# Remodelling the CDR3 of a nanobody on a PAS fold-4 domain

The target is a PAS fold-4 domain-containing protein from a Chloroflexota bacterium, and the binder is a nanobody. Both chains are numbered sequentially.

Target sequence: METTQATSRRTGPETRPAALATGPGHVVVHGNPAFRAMFGDGAVGLPARESMLGLPPAAFDLLDAVLRRGRPLAGWIRVDDREWRLTATPRREFGTNEVYGVAFHLRARDDLPIASSS

Starting nanobody sequence: QVQLVESGGGLVQAGGSLRLSCAASRRTSSIYSMAWFRQAPGKEREFVAKIIMSNGRTTYGDSVKGRFTISRDKGKNTVYLQMDSLKPEDTAVYYCAADVFEALDDDNGYFDYWGQGTQVTVSS

Computed backbone of the complex, before any changes:
């Protein structure tokens, strides 16, 4: 039974799709298992606009803004009648401190532990 | 793209009141926050007030706390600044600002969109 070890050691609170992107085209250089489940294994290695189909322009505008502002940002986007919180942080080059990419994750609104807003 | 239009500025006597308005147009996405800043000649731009559009949470600069109130039209991209107990020191150009994203590092100093400003002059 060779298949059980990989699943048992990887169970944990990694339910949010997360990825690392590089450059102004946001080429995805890494995606966690949840990201790859949502967007496919082939999404890694492509510009985010080409690999993350179905996301609205606002998602990529947020990634662009993180590169431009050099600051961590979040925003709500709508995908398939669900709202998602996109959170993104600038990736910085050691030594120069220049922003060269964006690390980001998505969390569905239904996953947030919110008591009430009323 | 977001365009902001301020109104309600003018000349008022010290101790008086004014209400500023700012209406925002948007192309695609909801506005996360709107804010007022002010700048007097020869001084740095100063944060006045901010409101989170979804829940109405407000933040005020220390110099206006207790005298100014920011509010919003629920369901619209319009904010107001009620300015009471005005002082000559409140004389400035007041700017409306908006951000479509939440800044996670709690910086009230950056907004992507700015209005052209409206003059408020408080005479003694």
């Amino acid at each position: 039974m060779e298949t059980t070890q990989a699943t048992s050691r990887r169970t944990g609170p990694e339910t949010r799709p997360a990825a690392l992107a590089t450059g102004p085209g946001h080429v995805v250089v890494h995606g966690n298992p949840a990201f790859r489940a949502m967007f496919g294994d082939g999404a890694v290695g492509l510009p985010a606009r080409e690999s993350m189909l179905g996301l609205p322009p606002a998602a990529f505008d947020l990634l662009d803004a993180v590169l431009r502002r050099g600051r961590p940002l979040a925003g709500w986007i709508r995908v398939d009648d669900r709202e998602w919180r996109l959170t993104a942080t600038p990736r910085r080059e050691f030594g120069t401190n220049e922003v060269y990419g964006v690390a980001f994750h998505l969390r569905a609104r239904d996953d947030l532990p919110i008591a009430s807003s009323s | 793209q977001v365009q902001l239009v301020e109104s309600g500025g003018g000349l008022v006597q010290a101790g008086g009141s004014l209400r500023l308005s700012c209406a925002a147009s948007r192309r695609t996405s909801s506005i996360y926050s709107m804010a007022w800043f002010r700048q007097a000649p020869g001084k740095e731009r100063e944060f006045v007030a901010k409101i989170i559009m979804s829940n109405g949470r407000t933040t005020y600069g220390d110099s206006v706390k207790g005298r100014f109130t920011i509010s919003r039209d629920k369901g619209k991209n319009t904010v107001y600044l009620q300015m009471d107990s005005l002082k000559p020191e409140d004389t400035a150009v007041y700017y409306c600002a908006a951000d479509v994203f939440e800044a996670l590092d709690d910086d009230n100093g950056y907004f992507d969109y700015w209005g052209q400003g409206t003059q408020v002059t408080v005479s003694s």

Every structure and every binding effect described here comes from computation, and none has been measured in the laboratory.

## Leu104 and Ala103 against the Pro72–Ala74 stretch

The first mutant carries isoleucine in place of Leu104, in the CDR3 loop of the nanobody. It is inferior to the starting design by the score, so the starting design remains the working design. Leu104 lies along target residues Pro72, Leu73 and Ala74, and its backbone hydrogen-bonds to the backbone of Pro72. Isoleucine keeps all of these contacts, so they don't explain the drop. The two side chains are equally greasy but branch at different points, and a slightly poorer fit is a possible reason.

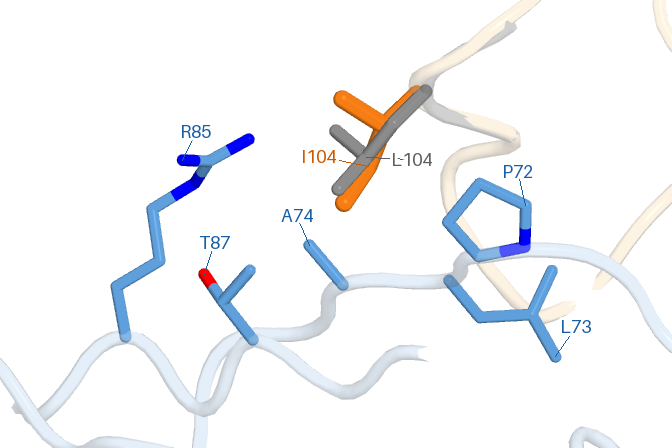
Isoleucine (orange) in place of the binder's Leu104 (gray), with target residues Pro72, Leu73 and Ala74 in blue. Each close-up shows one of several predicted models, with close polar atoms joined by dashes; the discussion ignores those that don't recur across predictions.

The next mutant repeats isoleucine in place of Leu104 and adds leucine in place of its neighbour Ala103. It is predicted to bind far worse than the working design, which stays unchanged. In the working design Ala103 only grazes Arg69, Pro72 and Leu73 of the target. The double mutant has no reliably predicted placement, so its new contacts can't be read. The fall is larger than with isoleucine alone, which suggests that the bulkier leucine is poorly accommodated at 103, at least beside Ile104.

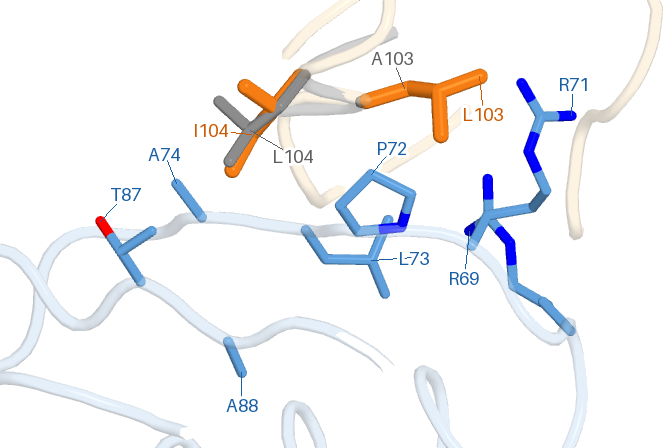
Leucine in place of Ala103 and isoleucine in place of Leu104, near target residues Pro72, Leu73 and Ala74.

## Tyr110 beside Arg68 and Arg69

This mutant has two changes: proline in place of Ser29, in CDR1, and tryptophan in place of Tyr110, in CDR3. By the score it is inferior to the working design, and neither change is kept. Ser29 makes only a marginal contact with Ala58 of the target, and proline loses it. Tyr110 hydrogen-bonds to Arg68 and lies against Arg69; tryptophan keeps only the contact with Arg69. The lost hydrogen bond may matter, but this pair alone can't say which change does the harm.

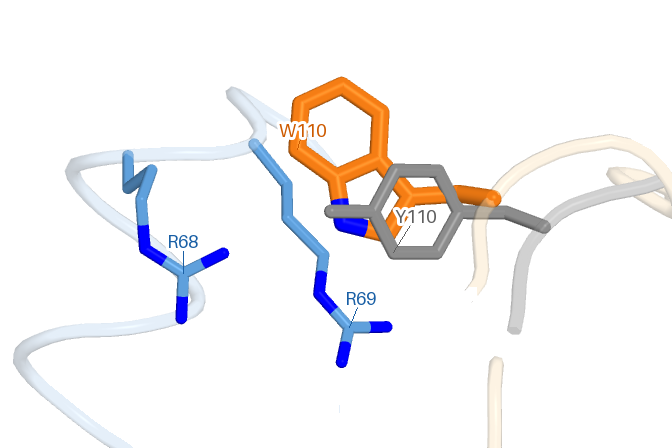
Tryptophan in place of Tyr110, beside target residues Arg68 and Arg69.

Tryptophan in place of Tyr110 is then made on its own. This mutant scores about level with the working design, and the change isn't carried forward. The hydrogen bond to Arg68 is again gone, but here the broad aromatic ring rests against both Arg68 and Arg69, which may compensate. Elsewhere, the binder's Glu102 loses its packing against Ala74. Since tryptophan alone is nearly neutral, the deficit of the previous mutant probably owes something to proline at 29.

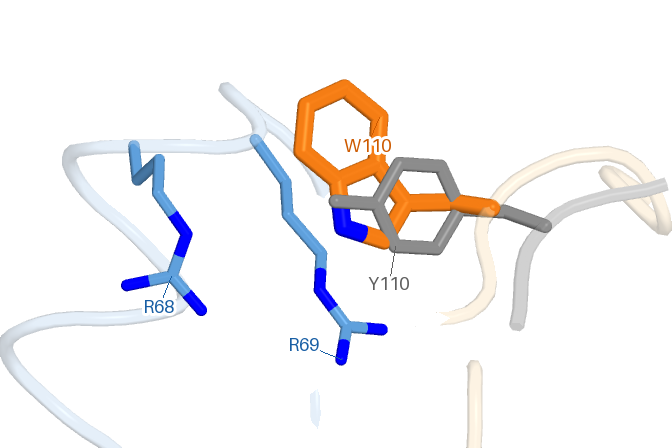
Tryptophan in place of Tyr110 as a single change, with target residues Arg68 and Arg69.

## Phe101 in the pocket of Asp61, Leu62, Ala65 and Leu73

Here tyrosine stands in place of Phe101 and phenylalanine in place of Leu104. The mutant is predicted to bind far worse than the working design, which is retained. Phe101 is the binder's main greasy contact, set among Asp61, Leu62, Ala65 and Leu73 of the target. No dependable placement is predicted for the mutant, so the fate of those contacts is unknown. Tyrosine would bring a polar hydroxyl into a largely nonpolar site, and phenylalanine is bulkier than leucine; either could contribute.

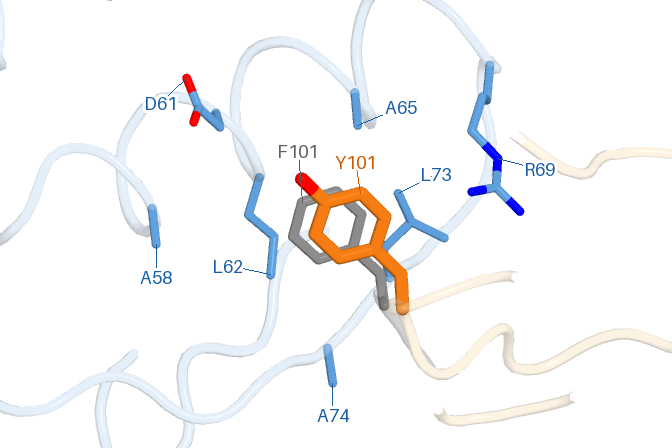
Tyrosine in place of Phe101, near target residues Asp61, Leu62, Ala65 and Leu73.

The following mutant has isoleucine in place of both Phe101 and Leu104. It too is far inferior by the score, and the working design stands. Once more the predicted placement can't be trusted. Isoleucine at 104 costs something by itself, but the loss here is much larger, so the change at 101 probably adds to it. Isoleucine is greasy but smaller than phenylalanine and has no ring, so it may fill the pocket less well.

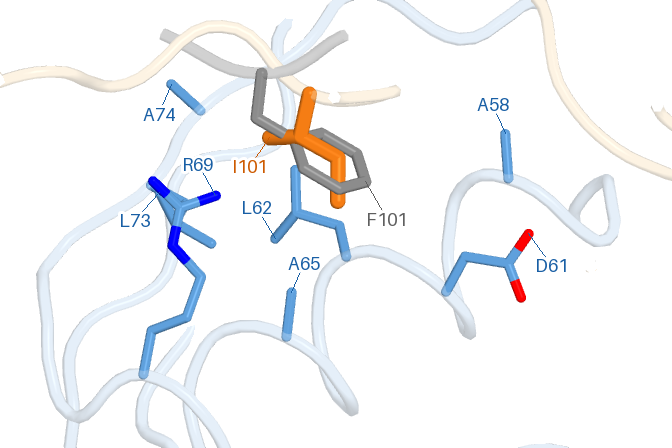
Isoleucine in place of Phe101, near target residues Asp61, Leu62, Ala65 and Leu73.

## Residues 105, 107, 110 and 112 around the target's arginines

Two changes come together next: tyrosine in place of Asp107 and glutamate in place of Asp112. This mutant is superior to the working design by the score and takes its place. Asp107 forms a salt bridge with Arg71 of the target and lies against it; tyrosine gives up the salt bridge but still packs there. At 112, glutamate preserves the charge and the salt bridges to Arg68 and Arg69. On paper the contacts show a loss rather than a gain, so they don't explain the improvement, and neither change can be credited separately.

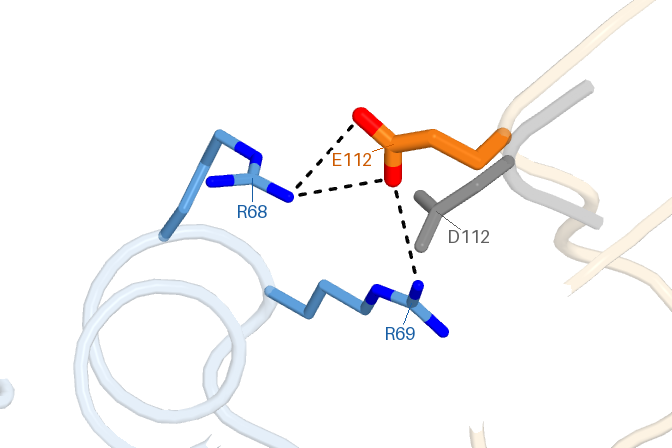
Glutamate in place of Asp112, facing target residues Arg68 and Arg69.

On this new working design, tyrosine replaces Asp105 and phenylalanine replaces Glu112. The mutant is predicted to bind far worse, and both changes are dropped. Asp105 pairs with Arg71 and touches Pro72, while Glu112 pairs with Arg68 and Arg69. The mutant's own placement is too uncertain to interpret. Both changes remove a negative charge facing arginines, which is the likeliest reason for the fall.

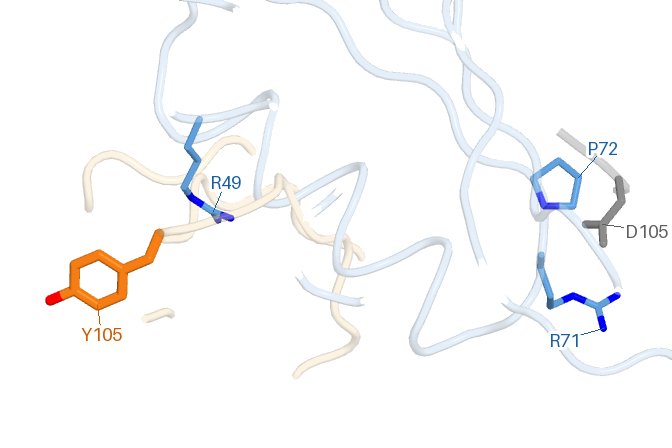
Tyrosine in place of Asp105, laid onto the earlier design's pose, near target residues Arg71 and Pro72.

The next mutant has arginine in place of Tyr107 and aspartate in place of Tyr110. It is predicted to bind better than the working design and becomes the new one. Tyr107 merely packs against Arg71, and Tyr110 against Arg69. The side chain of Arg107 now hydrogen-bonds to the backbone of Gly70, and its own backbone bonds to Arg71, although its positive charge sits close to those of Arg71 and Arg92. Asp110 forms a salt bridge with Arg71, and its backbone hydrogen-bonds to Arg69 and Arg71. The new negative charge probably helps offset the arginine crowding, but the two changes aren't separated.

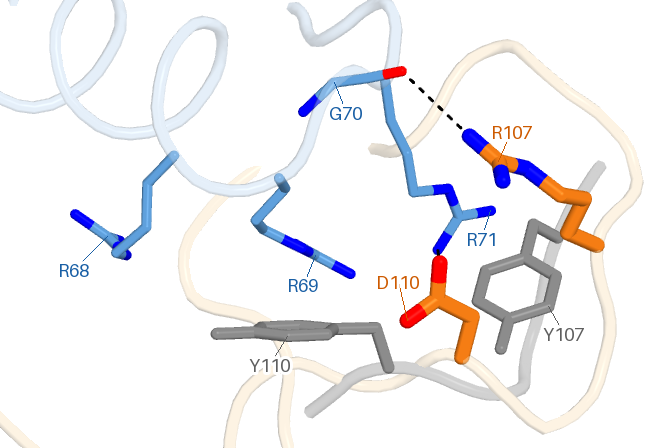
Arginine in place of Tyr107 and aspartate in place of Tyr110, with target residues Arg69, Gly70 and Arg71.

## Position 103 at Arg71 and Leu73

A single change follows: proline in place of Ala103. The mutant is superior to the working design by the score, and proline is carried forward. Alanine grazes Arg71, Pro72 and Leu73, whereas proline packs more firmly against Arg71 and Leu73. Its larger nonpolar surface is a plausible reason. Because nothing else changes, the predicted gain belongs to proline itself.

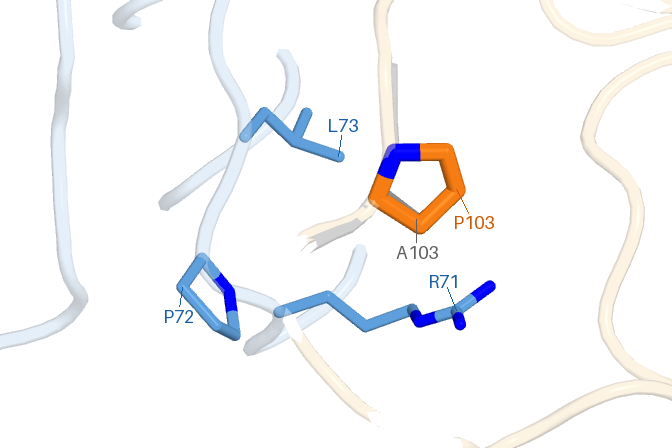
Proline in place of Ala103, beside target residues Arg71, Pro72 and Leu73.

## Phe101 and Glu102 together

Glycine in place of Phe101 is now paired with aspartate in place of Glu102. The mutant is far inferior to the working design, which is kept. Phe101 still occupies its pocket, while Glu102 hydrogen-bonds backbone to backbone with Ala74 and forms a salt bridge with Arg85. No trustworthy placement is predicted for the mutant. Glycine has no side chain to fill the pocket, a likely cause, though the shorter acid at 102 may contribute.

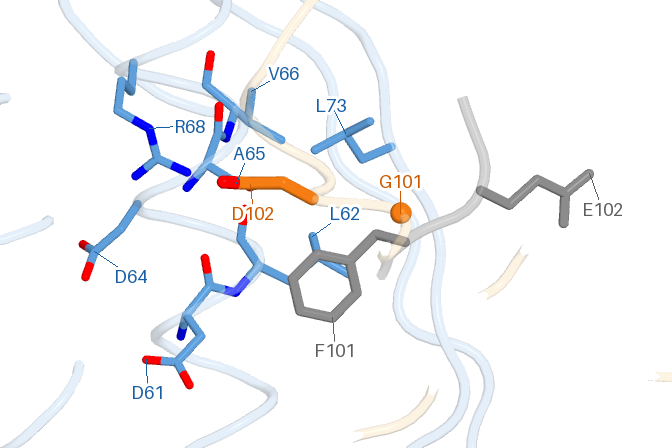
Glycine in place of Phe101 and aspartate in place of Glu102, laid onto the earlier design's pose, near target residues Asp61, Leu62, Ala65 and Leu73.

The same two positions change again, with glutamate in place of Phe101 and histidine in place of Glu102. This mutant is also predicted to bind far worse, and the working design is unchanged. Its placement is likewise unreliable. Glutamate would put a charge into a greasy pocket that also contains the acidic Asp61, while histidine lacks the negative charge that pairs with Arg85. Both are reasonable suspects, and the pair doesn't divide the blame.

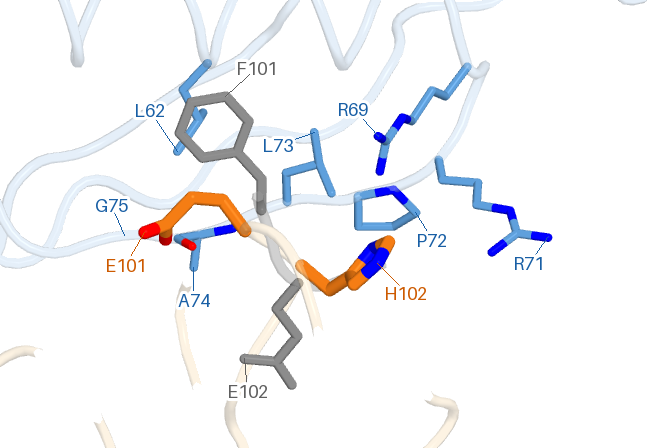
Glutamate in place of Phe101 and histidine in place of Glu102, near target residues Leu62, Leu73 and Ala74.

## The acidic residues of CDR3

In this mutant arginine takes the place of Asp105 and glutamate that of Asp110. By the score it is far inferior, so neither change is adopted. Glu110 retains every contact of Asp110, including the salt bridge with Arg71. Arg105 still touches Pro72 and gains a backbone hydrogen bond to Arg71, but the salt bridge is gone, and Arg107 loses its contacts with Arg71. The likeliest cause is the reversed charge at 105, next to a target arginine.

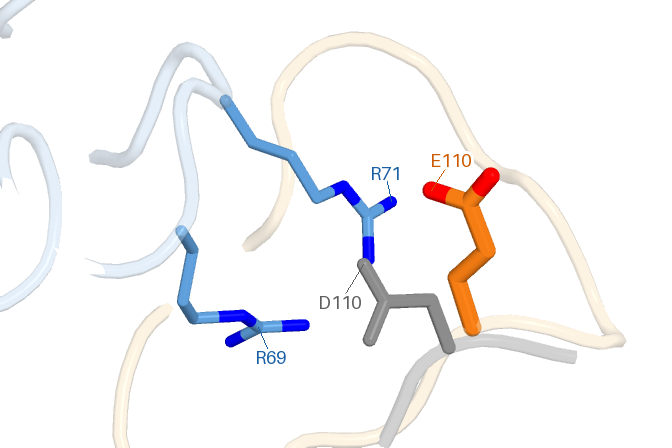
Glutamate in place of Asp110, with target residues Arg69 and Arg71.

Next, serine replaces Asp105 and glycine replaces Glu112. The mutant is predicted to bind far worse than the working design, which holds. Serine keeps the contact with Pro72 but not the salt bridge with Arg71. Glycine gives up the salt bridges with Arg68 and Arg69, leaving a faint touch on Arg69. Arg107 also stops packing against Arg71. Losing two negative charges among arginines fits the result, without showing which loss weighs more.

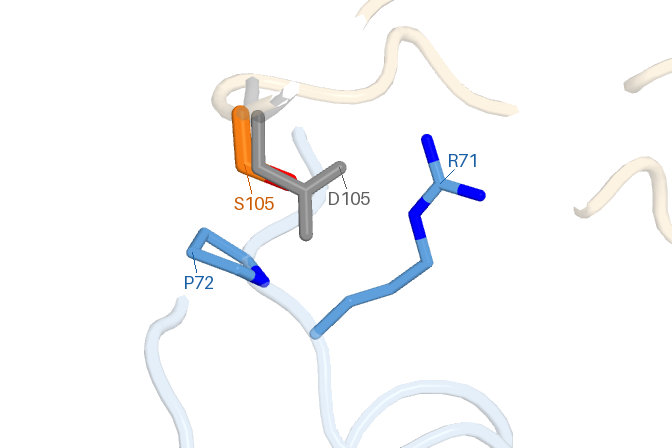
Serine in place of Asp105, near target residues Arg71 and Pro72.

The last mutant has serine in place of Asp99 and phenylalanine in place of Asp110. It is far inferior by the score, and the working design is left as it was. Asp99 forms a salt bridge with Arg69, and serine makes no lasting contact with the target. Phe110 packs against Arg69 and Leu73 but loses the salt bridge and backbone hydrogen bonds of Asp110. Pro103 and Glu112 lose contacts as well. The shared loss of negative charge is the probable reason.

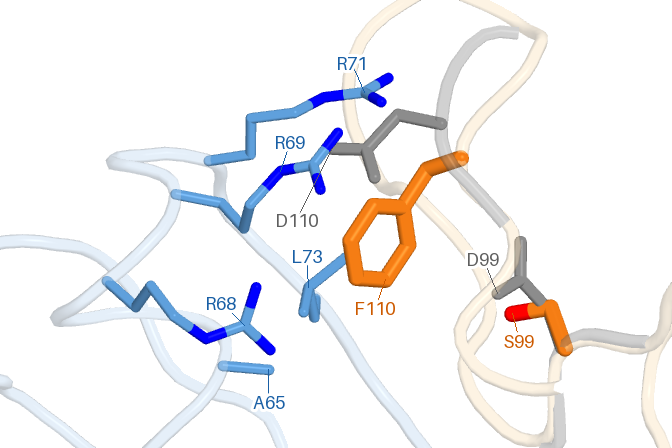
Serine in place of Asp99 and phenylalanine in place of Asp110, with the old binder laid onto the new pose, near target residues Arg69, Arg71 and Leu73.

## The final design

The best design is therefore the one with proline at 103, arginine at 107, aspartate at 110 and glutamate at 112. It is predicted to bind far better than the starting nanobody, and its modelled interface is confident.

Final nanobody sequence: QVQLVESGGGLVQAGGSLRLSCAASRRTSSIYSMAWFRQAPGKEREFVAKIIMSNGRTTYGDSVKGRFTISRDKGKNTVYLQMDSLKPEDTAVYYCAADVFEPLDDRNGDFEYWGQGTQVTVSS

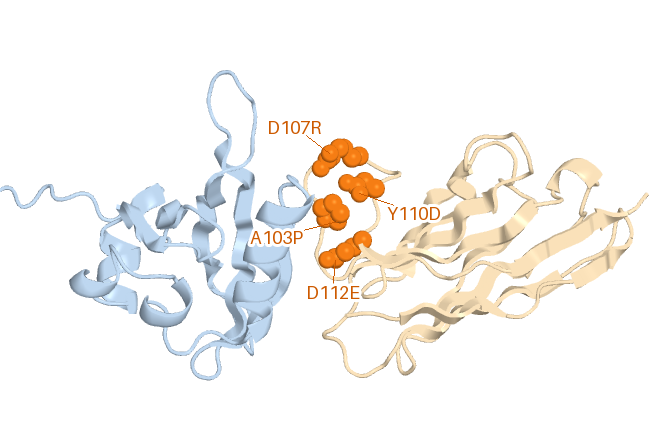
The whole final complex, with the target in pale blue, the binder in pale orange and the side chains that differ from the start as orange spheres.

## What this target wants from a binder

The predictions favor a CDR3 that joins a greasy anchor to a set of negative charges. Phenylalanine at 101 fills the pocket of Asp61, Leu62, Ala65 and Leu73. Tyrosine, isoleucine, glycine and glutamate there all accompany large predicted losses, though always with a second change. Leucine suits 104, where isoleucine alone is worse. At 103, proline alone is better than alanine, while leucine fares badly alongside Ile104.

Around Arg68, Arg69, Arg71 and Arg85, acidic side chains are favored. Aspartate at 99 and 105 and glutamate at 102 are best left alone, since every mutant that changes them falls far behind, although none tests them singly. Position 112 appears to accept aspartate or glutamate, but not phenylalanine or glycine in the pairs tried. At 110, tyrosine and tryptophan are roughly equal, and aspartate does better together with Arg107.

Position 107 is the exception to the charge rule: arginine is favored there, reaching the backbone of Gly70, but only seen with Asp110 nearby. The things to avoid are a polar, charged or undersized residue at 101, and the loss or reversal of negative charge facing the arginines.